# A nanobody against a helix-hairpin-helix protein

The binder covers a mostly helical surface near the C-terminus of a helix-hairpin-helix domain-containing protein from Ferrimonas lipolytica, where hydrophobic side chains lie among polar and charged ones. All structures and binding outcomes here are computed, and none is measured.

Target sequence: MSADKGTTTAAVKAPVSATSKAQSSKNRVNINSASATQLANGLTGIGAKKAQAIVEFRSTHGKFKNINELSKVKGIGAELIAKNIERIAL

Starting nanobody: QVQLQESGGGLVQPGGSLRLSCAASGSIGEIAFVGWYRQAPGKQREPVAISDSDGRTHYAEPVKGRFTISRDNAQNKVYLQMNSLKPEDTAVYYCWLLDRGSNGPSWGQGTQVTVSS

The predicted pose of the binder on its target:
Amino acid sequence: MSADKGTTTAAVKAPVSATSKAQSSKNRVNINSASATQLANGLTGIGAKKAQAIVEFRSTHGKFKNINELSKVKGIGAELIAKNIERIAL
Amino acid sequence: QVQLQESGGGLVQPGGSLRLSCAASGSIGEIAFVGWYRQAPGKQREPVAISDSDGRTHYAEPVKGRFTISRDNAQNKVYLQMNSLKPEDTAVYYCWLLDRGSNGPSWGQGTQVTVSS
Repeated sequence: MSADKGTTTAAVKAPVSATSKAQSSKNRVNINSASATQLANGLTGIGAKKAQAIVEFRSTHGKFKNINELSKVKGIGAELIAKNIERIAL
Repeated sequence: QVQLQESGGGLVQPGGSLRLSCAASGSIGEIAFVGWYRQAPGKQREPVAISDSDGRTHYAEPVKGRFTISRDNAQNKVYLQMNSLKPEDTAVYYCWLLDRGSNGPSWGQGTQVTVSS
């Protein structure tokens, strides 16, 4: 028997997605690798200025270690993170 | 790792109040954000309220002044006090949390709130 014999959902192969309800990684934007254009297109309420701020932040401070660090970017607060919580990947 | 269970939903008259609870259990790290989303029939989920890592609260425009998020760290619970309820508040309400070390949120199962005469 495999280590995941107690599988709770069909999405068990991706550990994060195994507990997700309807979350799909297909719609997520990687904040450590996406271009400013990809960030602006993929995240709600984040336009060109905020997308560039994300890119500049990770360029200056290093890659984001968790989603919480996104709140350190100027113009991005808890409300924007909450709107996009299902769309953010690292 | 973290399990969330909502309760406190139900049927309520317009103008009424409900208090939703969200019990967190399992391996709970340092919490960065906790919040509530809702999904009305035929609509996408939308954020309702969030409590950030600094303890500041934020609310979606339609609920400002009517809803209040709070925490009880001793009991590992998050609450949503909903006052002056309107039919448009009818939705399934989900709690979620993000701990500092995780790459994504943990979600609850949802609790139905129905506002109807």

Numbering runs sequentially along each chain, without an antibody scheme, and replacements are always in the binder.

Initially, the binder's CDR1 and CDR2 loops lie against target Asn68, Ala78, Glu79, Ile81 and Ala82. Its framework meets target Ala82, Lys83, Ile85 and Glu86, while CDR3 reaches across to target Asn66, Ile67 and Leu90. Each candidate is built on the running best and compared with it.

## p.Gly104Arg

As a result of p.Gly104Arg, predicted affinity is neither gained nor lost. The CDR3 glycine only grazes target Ile67, whereas arginine brings a positive charge near target Arg28. Like charges repel, but no net cost is apparent. The starting design remains the running best.

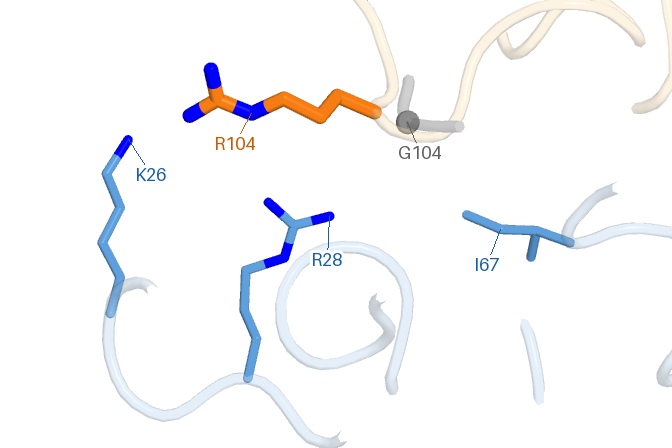
Position p.Gly104Arg near target Arg28 and Ile67, with the old side chain gray, the new one orange and target residues blue. The close-ups each come from a single predicted structure, whose polar contacts are dashed; a bond that most other predictions lack is treated as absent in the text.

## p.Gly104Leu

Bearing p.Gly104Leu, the binder is predicted to bind with about unchanged strength. Leucine adds hydrophobic bulk where glycine brushes target Ile67, but the complex cannot be modelled reliably, so its contacts are unknown. It is not kept.

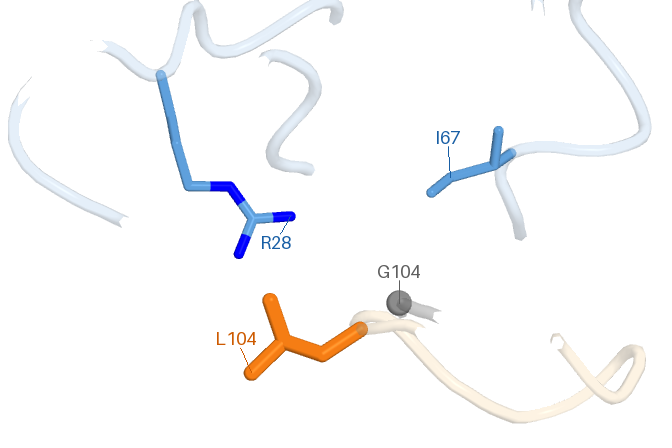
The p.Gly104Leu site beside target Arg28 and Ile67.

## p.Asn103Thr

If p.Asn103Thr is made, binding is predicted to be comparable. The CDR3 asparagine rests on target Leu90, while threonine hydrogen-bonds to target Arg28 through both backbone and side chain. The binder shifts, so its Ser53 gains a hydrogen bond to target Asn68 and its Phe33 leaves target Ala78. Gains and losses may cancel, and the running best stands.

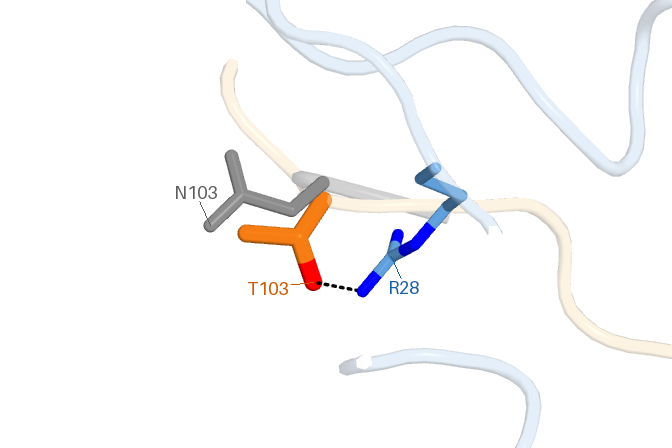
The p.Asn103Thr site and target Arg28, with the old binder laid onto the new pose.

## p.Glu30Asn + p.Ser102Gly + p.Pro105Ala

The predicted consequence of p.Glu30Asn + p.Ser102Gly + p.Pro105Ala is preserved binding. Beforehand, binder Glu30 has no steady contact, Ser102 skims target Asn66 and Ile67, and Pro105 lies against target Ile85. No dependable pose emerges to show what changes, and the set is dropped.

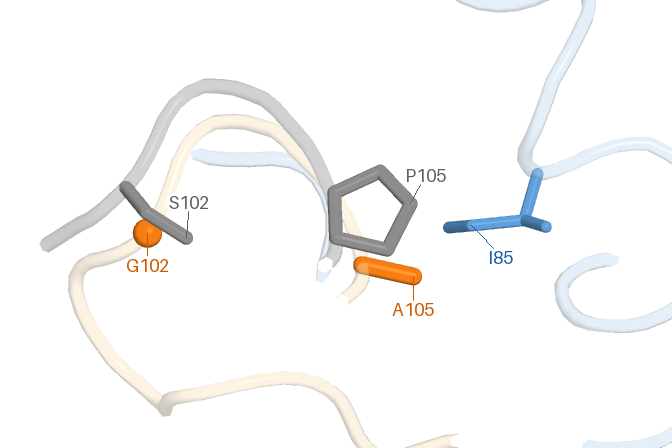
The p.Ser102Gly and p.Pro105Ala sites, with target Ile85.

## p.Phe33Tyr + p.Asn103Thr + p.Gly104Arg

As a result of p.Phe33Tyr + p.Asn103Thr + p.Gly104Arg, a great deal of predicted affinity is gained. In CDR1, tyrosine keeps phenylalanine's packing against target Ala78 and Ile81 and adds a hydrogen bond to target Asn68. A ring tipped with a hydroxyl suits this spot, where nonpolar surface borders an amide.

Binder Thr103 rests on target Leu90, as asparagine does, and Arg104 sits near target Arg28. Binder Ser102 gains a backbone-to-backbone hydrogen bond with target Ile67. Since each CDR3 replacement is neutral alone, tyrosine is a plausible contributor, but the three may act together. All are carried forward in the new running best.

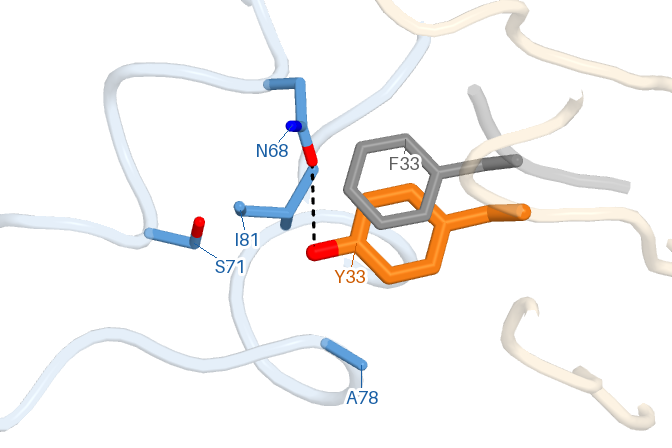
The p.Phe33Tyr site among target Asn68, Ser71, Ala78 and Ile81.

## p.Tyr33Ile + p.Ile50Pro + p.Pro105Val

Bearing p.Tyr33Ile + p.Ile50Pro + p.Pro105Val, the binder is predicted to bind less strongly. Ile33 still touches target Ala78 and Ile81 but cannot hydrogen-bond to Asn68. In CDR2, Pro50 keeps target Ala82 and loses Ala78, while Val105 preserves the contact with target Ile85. Binder Leu98 now meets target Asn68, and binder Arg104 leaves target Arg28. The lost bond and packing may outweigh these changes. The set is discarded.

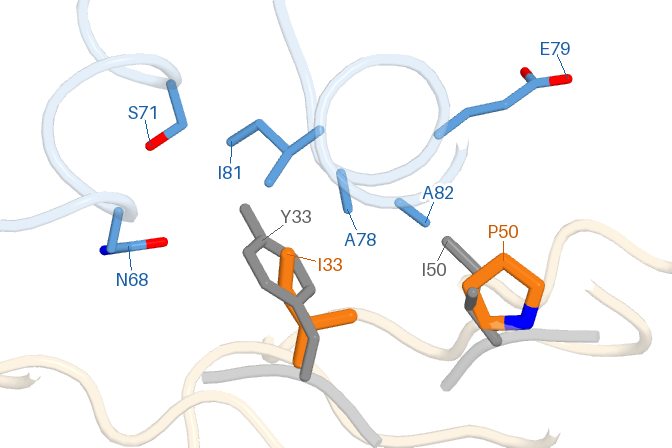
The p.Tyr33Ile and p.Ile50Pro sites near target Asn68, Ala78, Ile81 and Ala82.

## p.Val34Leu

If p.Val34Leu is made, binding is expected to be comparable. Neither side chain at this CDR1 position steadily touches the target, which probably explains the indifference. Valine stays.

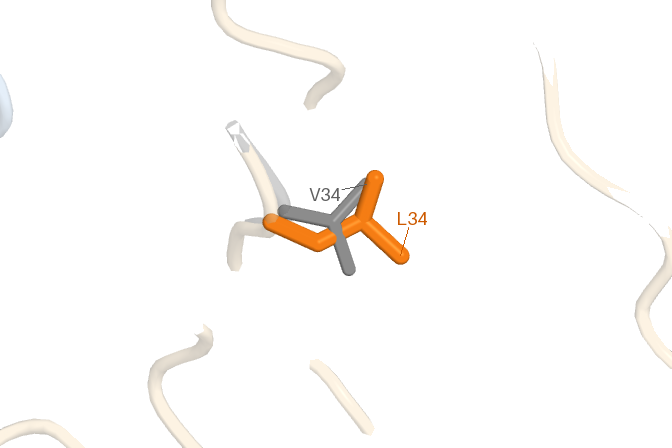
The p.Val34Leu site, with no target residue close enough to draw.

## p.Arg104Trp

The predicted consequence of p.Arg104Trp is weakened binding. Tryptophan removes the like-charge pairing with target Arg28 and lies against both Arg28 and Glu86. That looks favorable, so the contacts do not explain the loss. Perhaps so large a ring fits poorly among charged groups. Arginine stays.

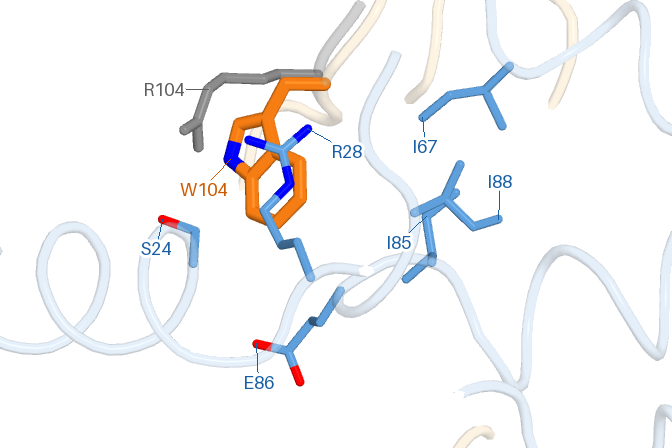
The p.Arg104Trp site near target Arg28 and Glu86, with the old binder laid onto the new pose.

## p.Tyr33Leu + p.Arg100Leu + p.Pro105Thr

As a result of p.Tyr33Leu + p.Arg100Leu + p.Pro105Thr, much predicted affinity is lost. Leu33 lacks a hydroxyl for target Asn68, and Thr105 puts a polar group where proline meets target Ile85. Binder Arg100 bonds to target Asn66 through its backbone, which leucine could in principle also do. Without a trustworthy pose, the cause is uncertain. None is kept.

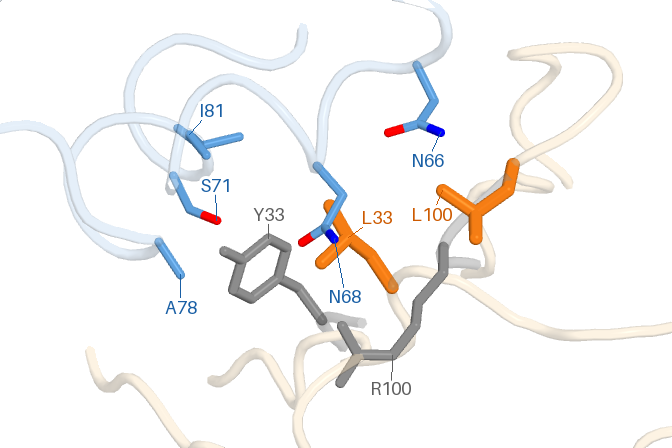
The p.Tyr33Leu and p.Arg100Leu sites near target Asn66, Asn68, Ala78 and Ile81.

## p.Tyr33Phe + p.Ile50Phe + p.Ser102Asn

Bearing p.Tyr33Phe + p.Ile50Phe + p.Ser102Asn, the binder is predicted to bind less strongly. Phe33 keeps target Ala78 and Ile81 but loses the bond to Asn68, and Asn102 gives up the backbone bond with target Ile67. Phe50 adds target Glu79 to its contacts with Ala78 and Ala82. As the pose shifts, binder His58 gains target Ala78, and binder Tyr37 loses its bond to the backbone of target Lys83. Extra packing apparently fails to repay the lost hydrogen bonds, and the running best stands.

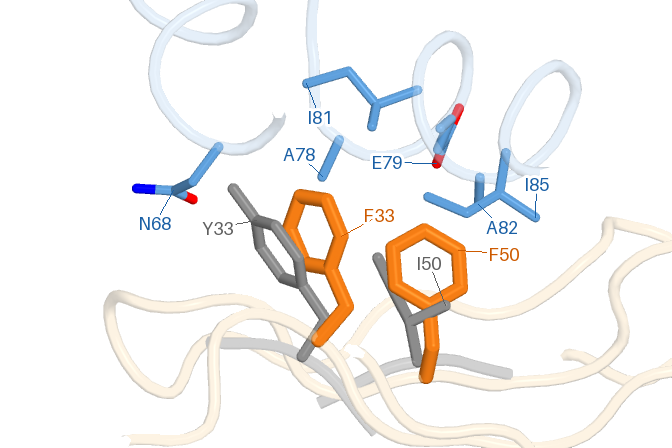
The p.Tyr33Phe and p.Ile50Phe sites near target Asn68, Ala78, Glu79 and Ala82, with the old binder laid onto the new pose.

## p.Tyr33Ile + p.His58Thr + p.Thr103Ser

If p.Tyr33Ile + p.His58Thr + p.Thr103Ser is made, binding is predicted to be far poorer. Ile33 cannot supply the bond to target Asn68, and smaller side chains replace those resting on target Glu79 (His58, in CDR2) and Leu90 (Thr103). The interface may be thinned in several places, though no reliable pose confirms this. The set is dropped.

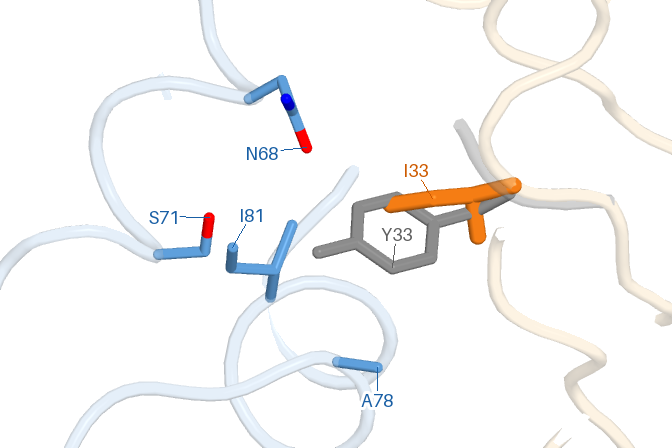
The p.Tyr33Ile site near target Asn68, Ala78 and Ile81, with the variant laid onto the earlier pose.

## p.Ile50Tyr + p.Leu98Tyr + p.Arg104Gln

The predicted consequence of p.Ile50Tyr + p.Leu98Tyr + p.Arg104Gln is greatly weakened binding. Bulky rings replace binder Ile50, on target Ala78 and Ala82, and binder Leu98, on target Ile67. Glutamine removes the charge near target Arg28. Crowding is plausible, but the binder cannot be placed with confidence. None is carried forward.

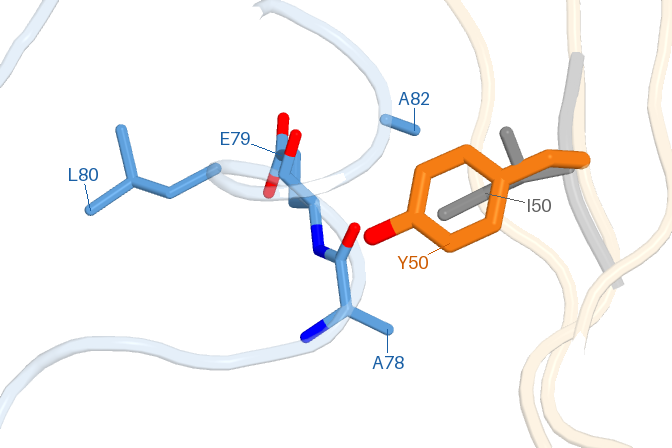
The p.Ile50Tyr site near target Ala78, Glu79 and Ala82, with the variant laid onto the earlier pose.

## p.Ser102Gly

As a result of p.Ser102Gly, predicted affinity is gained. Serine and glycine make the same backbone hydrogen bond with target Ile67, so no new contact explains this. Glycine allows more backbone angles and may let CDR3 hold that bond with less strain. Its earlier, neutral appearance involves other replacements and a parent lacking this bond. This candidate becomes the running best.

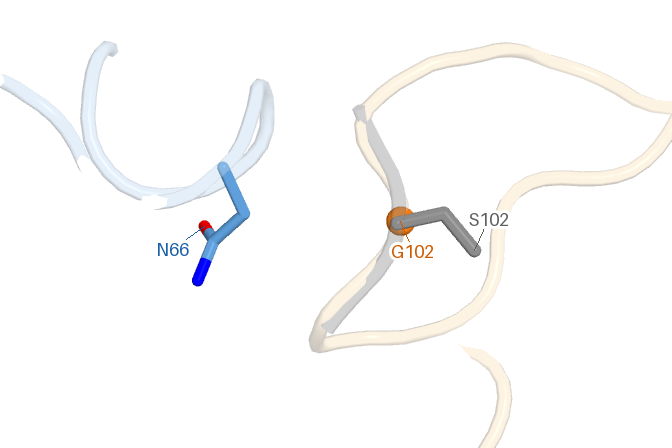
The p.Ser102Gly site beside target Asn66.

## p.Tyr33His + p.Asp52Glu + p.Gly102Asn

Bearing p.Tyr33His + p.Asp52Glu + p.Gly102Asn, the binder is predicted to bind far less strongly. Histidine can hydrogen-bond but may be too short to reach target Asn68. Glu52 lengthens a CDR2 acid that grazes target Ala78, and Asn102 may hinder the backbone's approach to target Ile67. With no credible pose, these remain inferences. The set is discarded.

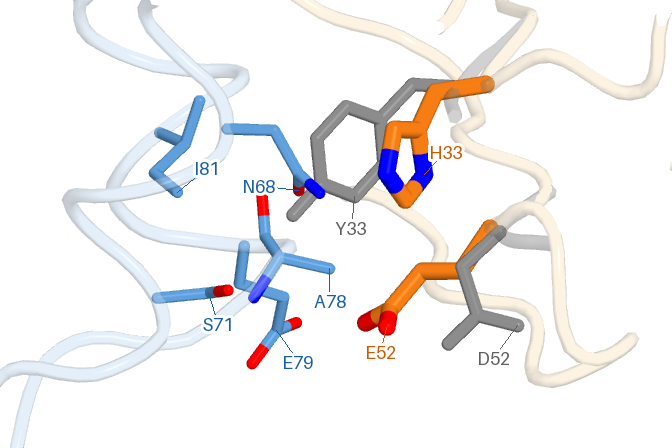
The p.Tyr33His and p.Asp52Glu sites near target Asn68, Ala78 and Glu79, with the variant laid onto the earlier pose.

## p.Glu30Asn

If p.Glu30Asn is made, binding is expected to be comparable. Neither residue at this CDR1 position holds a steady target contact, so removing the charge seems to matter little. Glutamate stays.

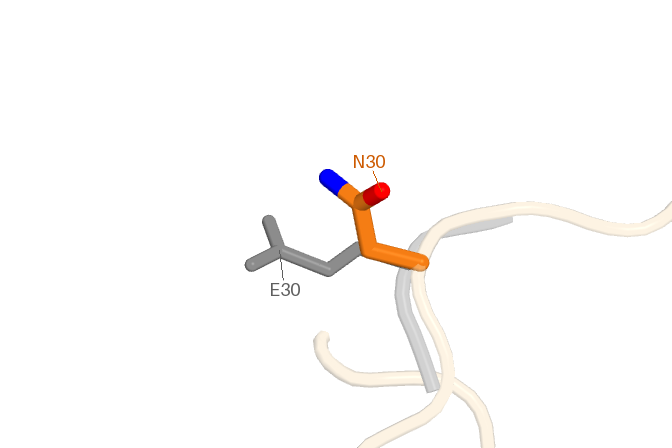
The p.Glu30Asn site, with no target residue close enough to draw.

## p.Tyr33Phe + p.Tyr59Phe + p.Gly102Thr

The predicted consequence of p.Tyr33Phe + p.Tyr59Phe + p.Gly102Thr is greatly weakened binding. Hydroxyls disappear from binder Tyr33, the partner of target Asn68, and from Tyr59 in CDR2, which only brushes target Glu79. Branched Thr102 may restrict the backbone that bonds to target Ile67. The pose is too uncertain to separate these effects, and the running best stands.

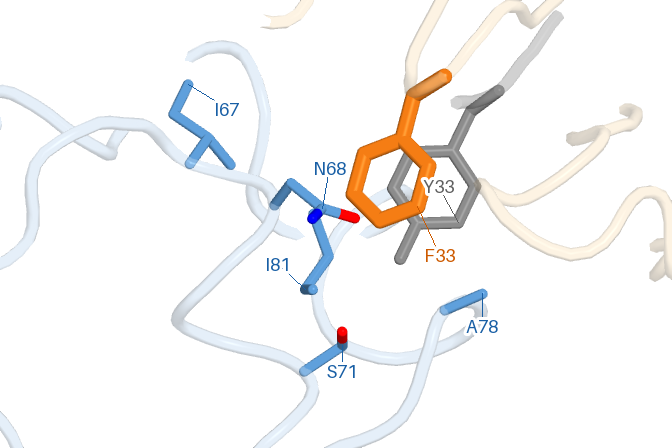
The p.Tyr33Phe site near target Asn68, Ala78 and Ile81.

## The resulting design and what the target wants

The best design carries p.Phe33Tyr + p.Ser102Gly + p.Asn103Thr + p.Gly104Arg. It is predicted to bind far better than the start, with moderate confidence in its modelled interface.

Final nanobody: QVQLQESGGGLVQPGGSLRLSCAASGSIGEIAYVGWYRQAPGKQREPVAISDSDGRTHYAEPVKGRFTISRDNAQNKVYLQMNSLKPEDTAVYYCWLLDRGGTRPSWGQGTQVTVSS

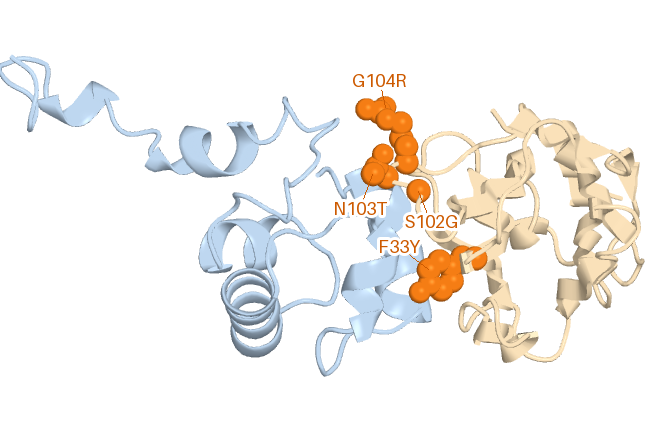
The whole final complex, with the target pale blue, the binder pale orange and side chains that differ from the start as orange spheres.

The predicted interface rests on binder Trp96, Pro105 and Trp107 against target Ile85. Binder Tyr37 bonds to the backbone of target Ala82 and Lys83, and binder Arg45 forms a salt bridge with target Glu86. These contacts persist from the start, though none is tested alone.

The predictions favor tyrosine at binder position 33, covering target Ala78 and Ile81 while bonding to Asn68. Every candidate that removes it fares worse, although always with other replacements. They also favor glycine at binder position 102, whose backbone pairs with target Ile67. More tentatively, they favor medium-sized aliphatic side chains at binder positions 50 and 98, with His58 on target Glu79 and Thr103 on target Leu90.

They argue against tryptophan at binder position 104, where arginine is tolerated despite target Arg28. Less firmly, they disfavor rings at binder positions 50 and 98, and asparagine or threonine at 102. Binder positions 30 and 34 offer no predicted gain from the replacements tried.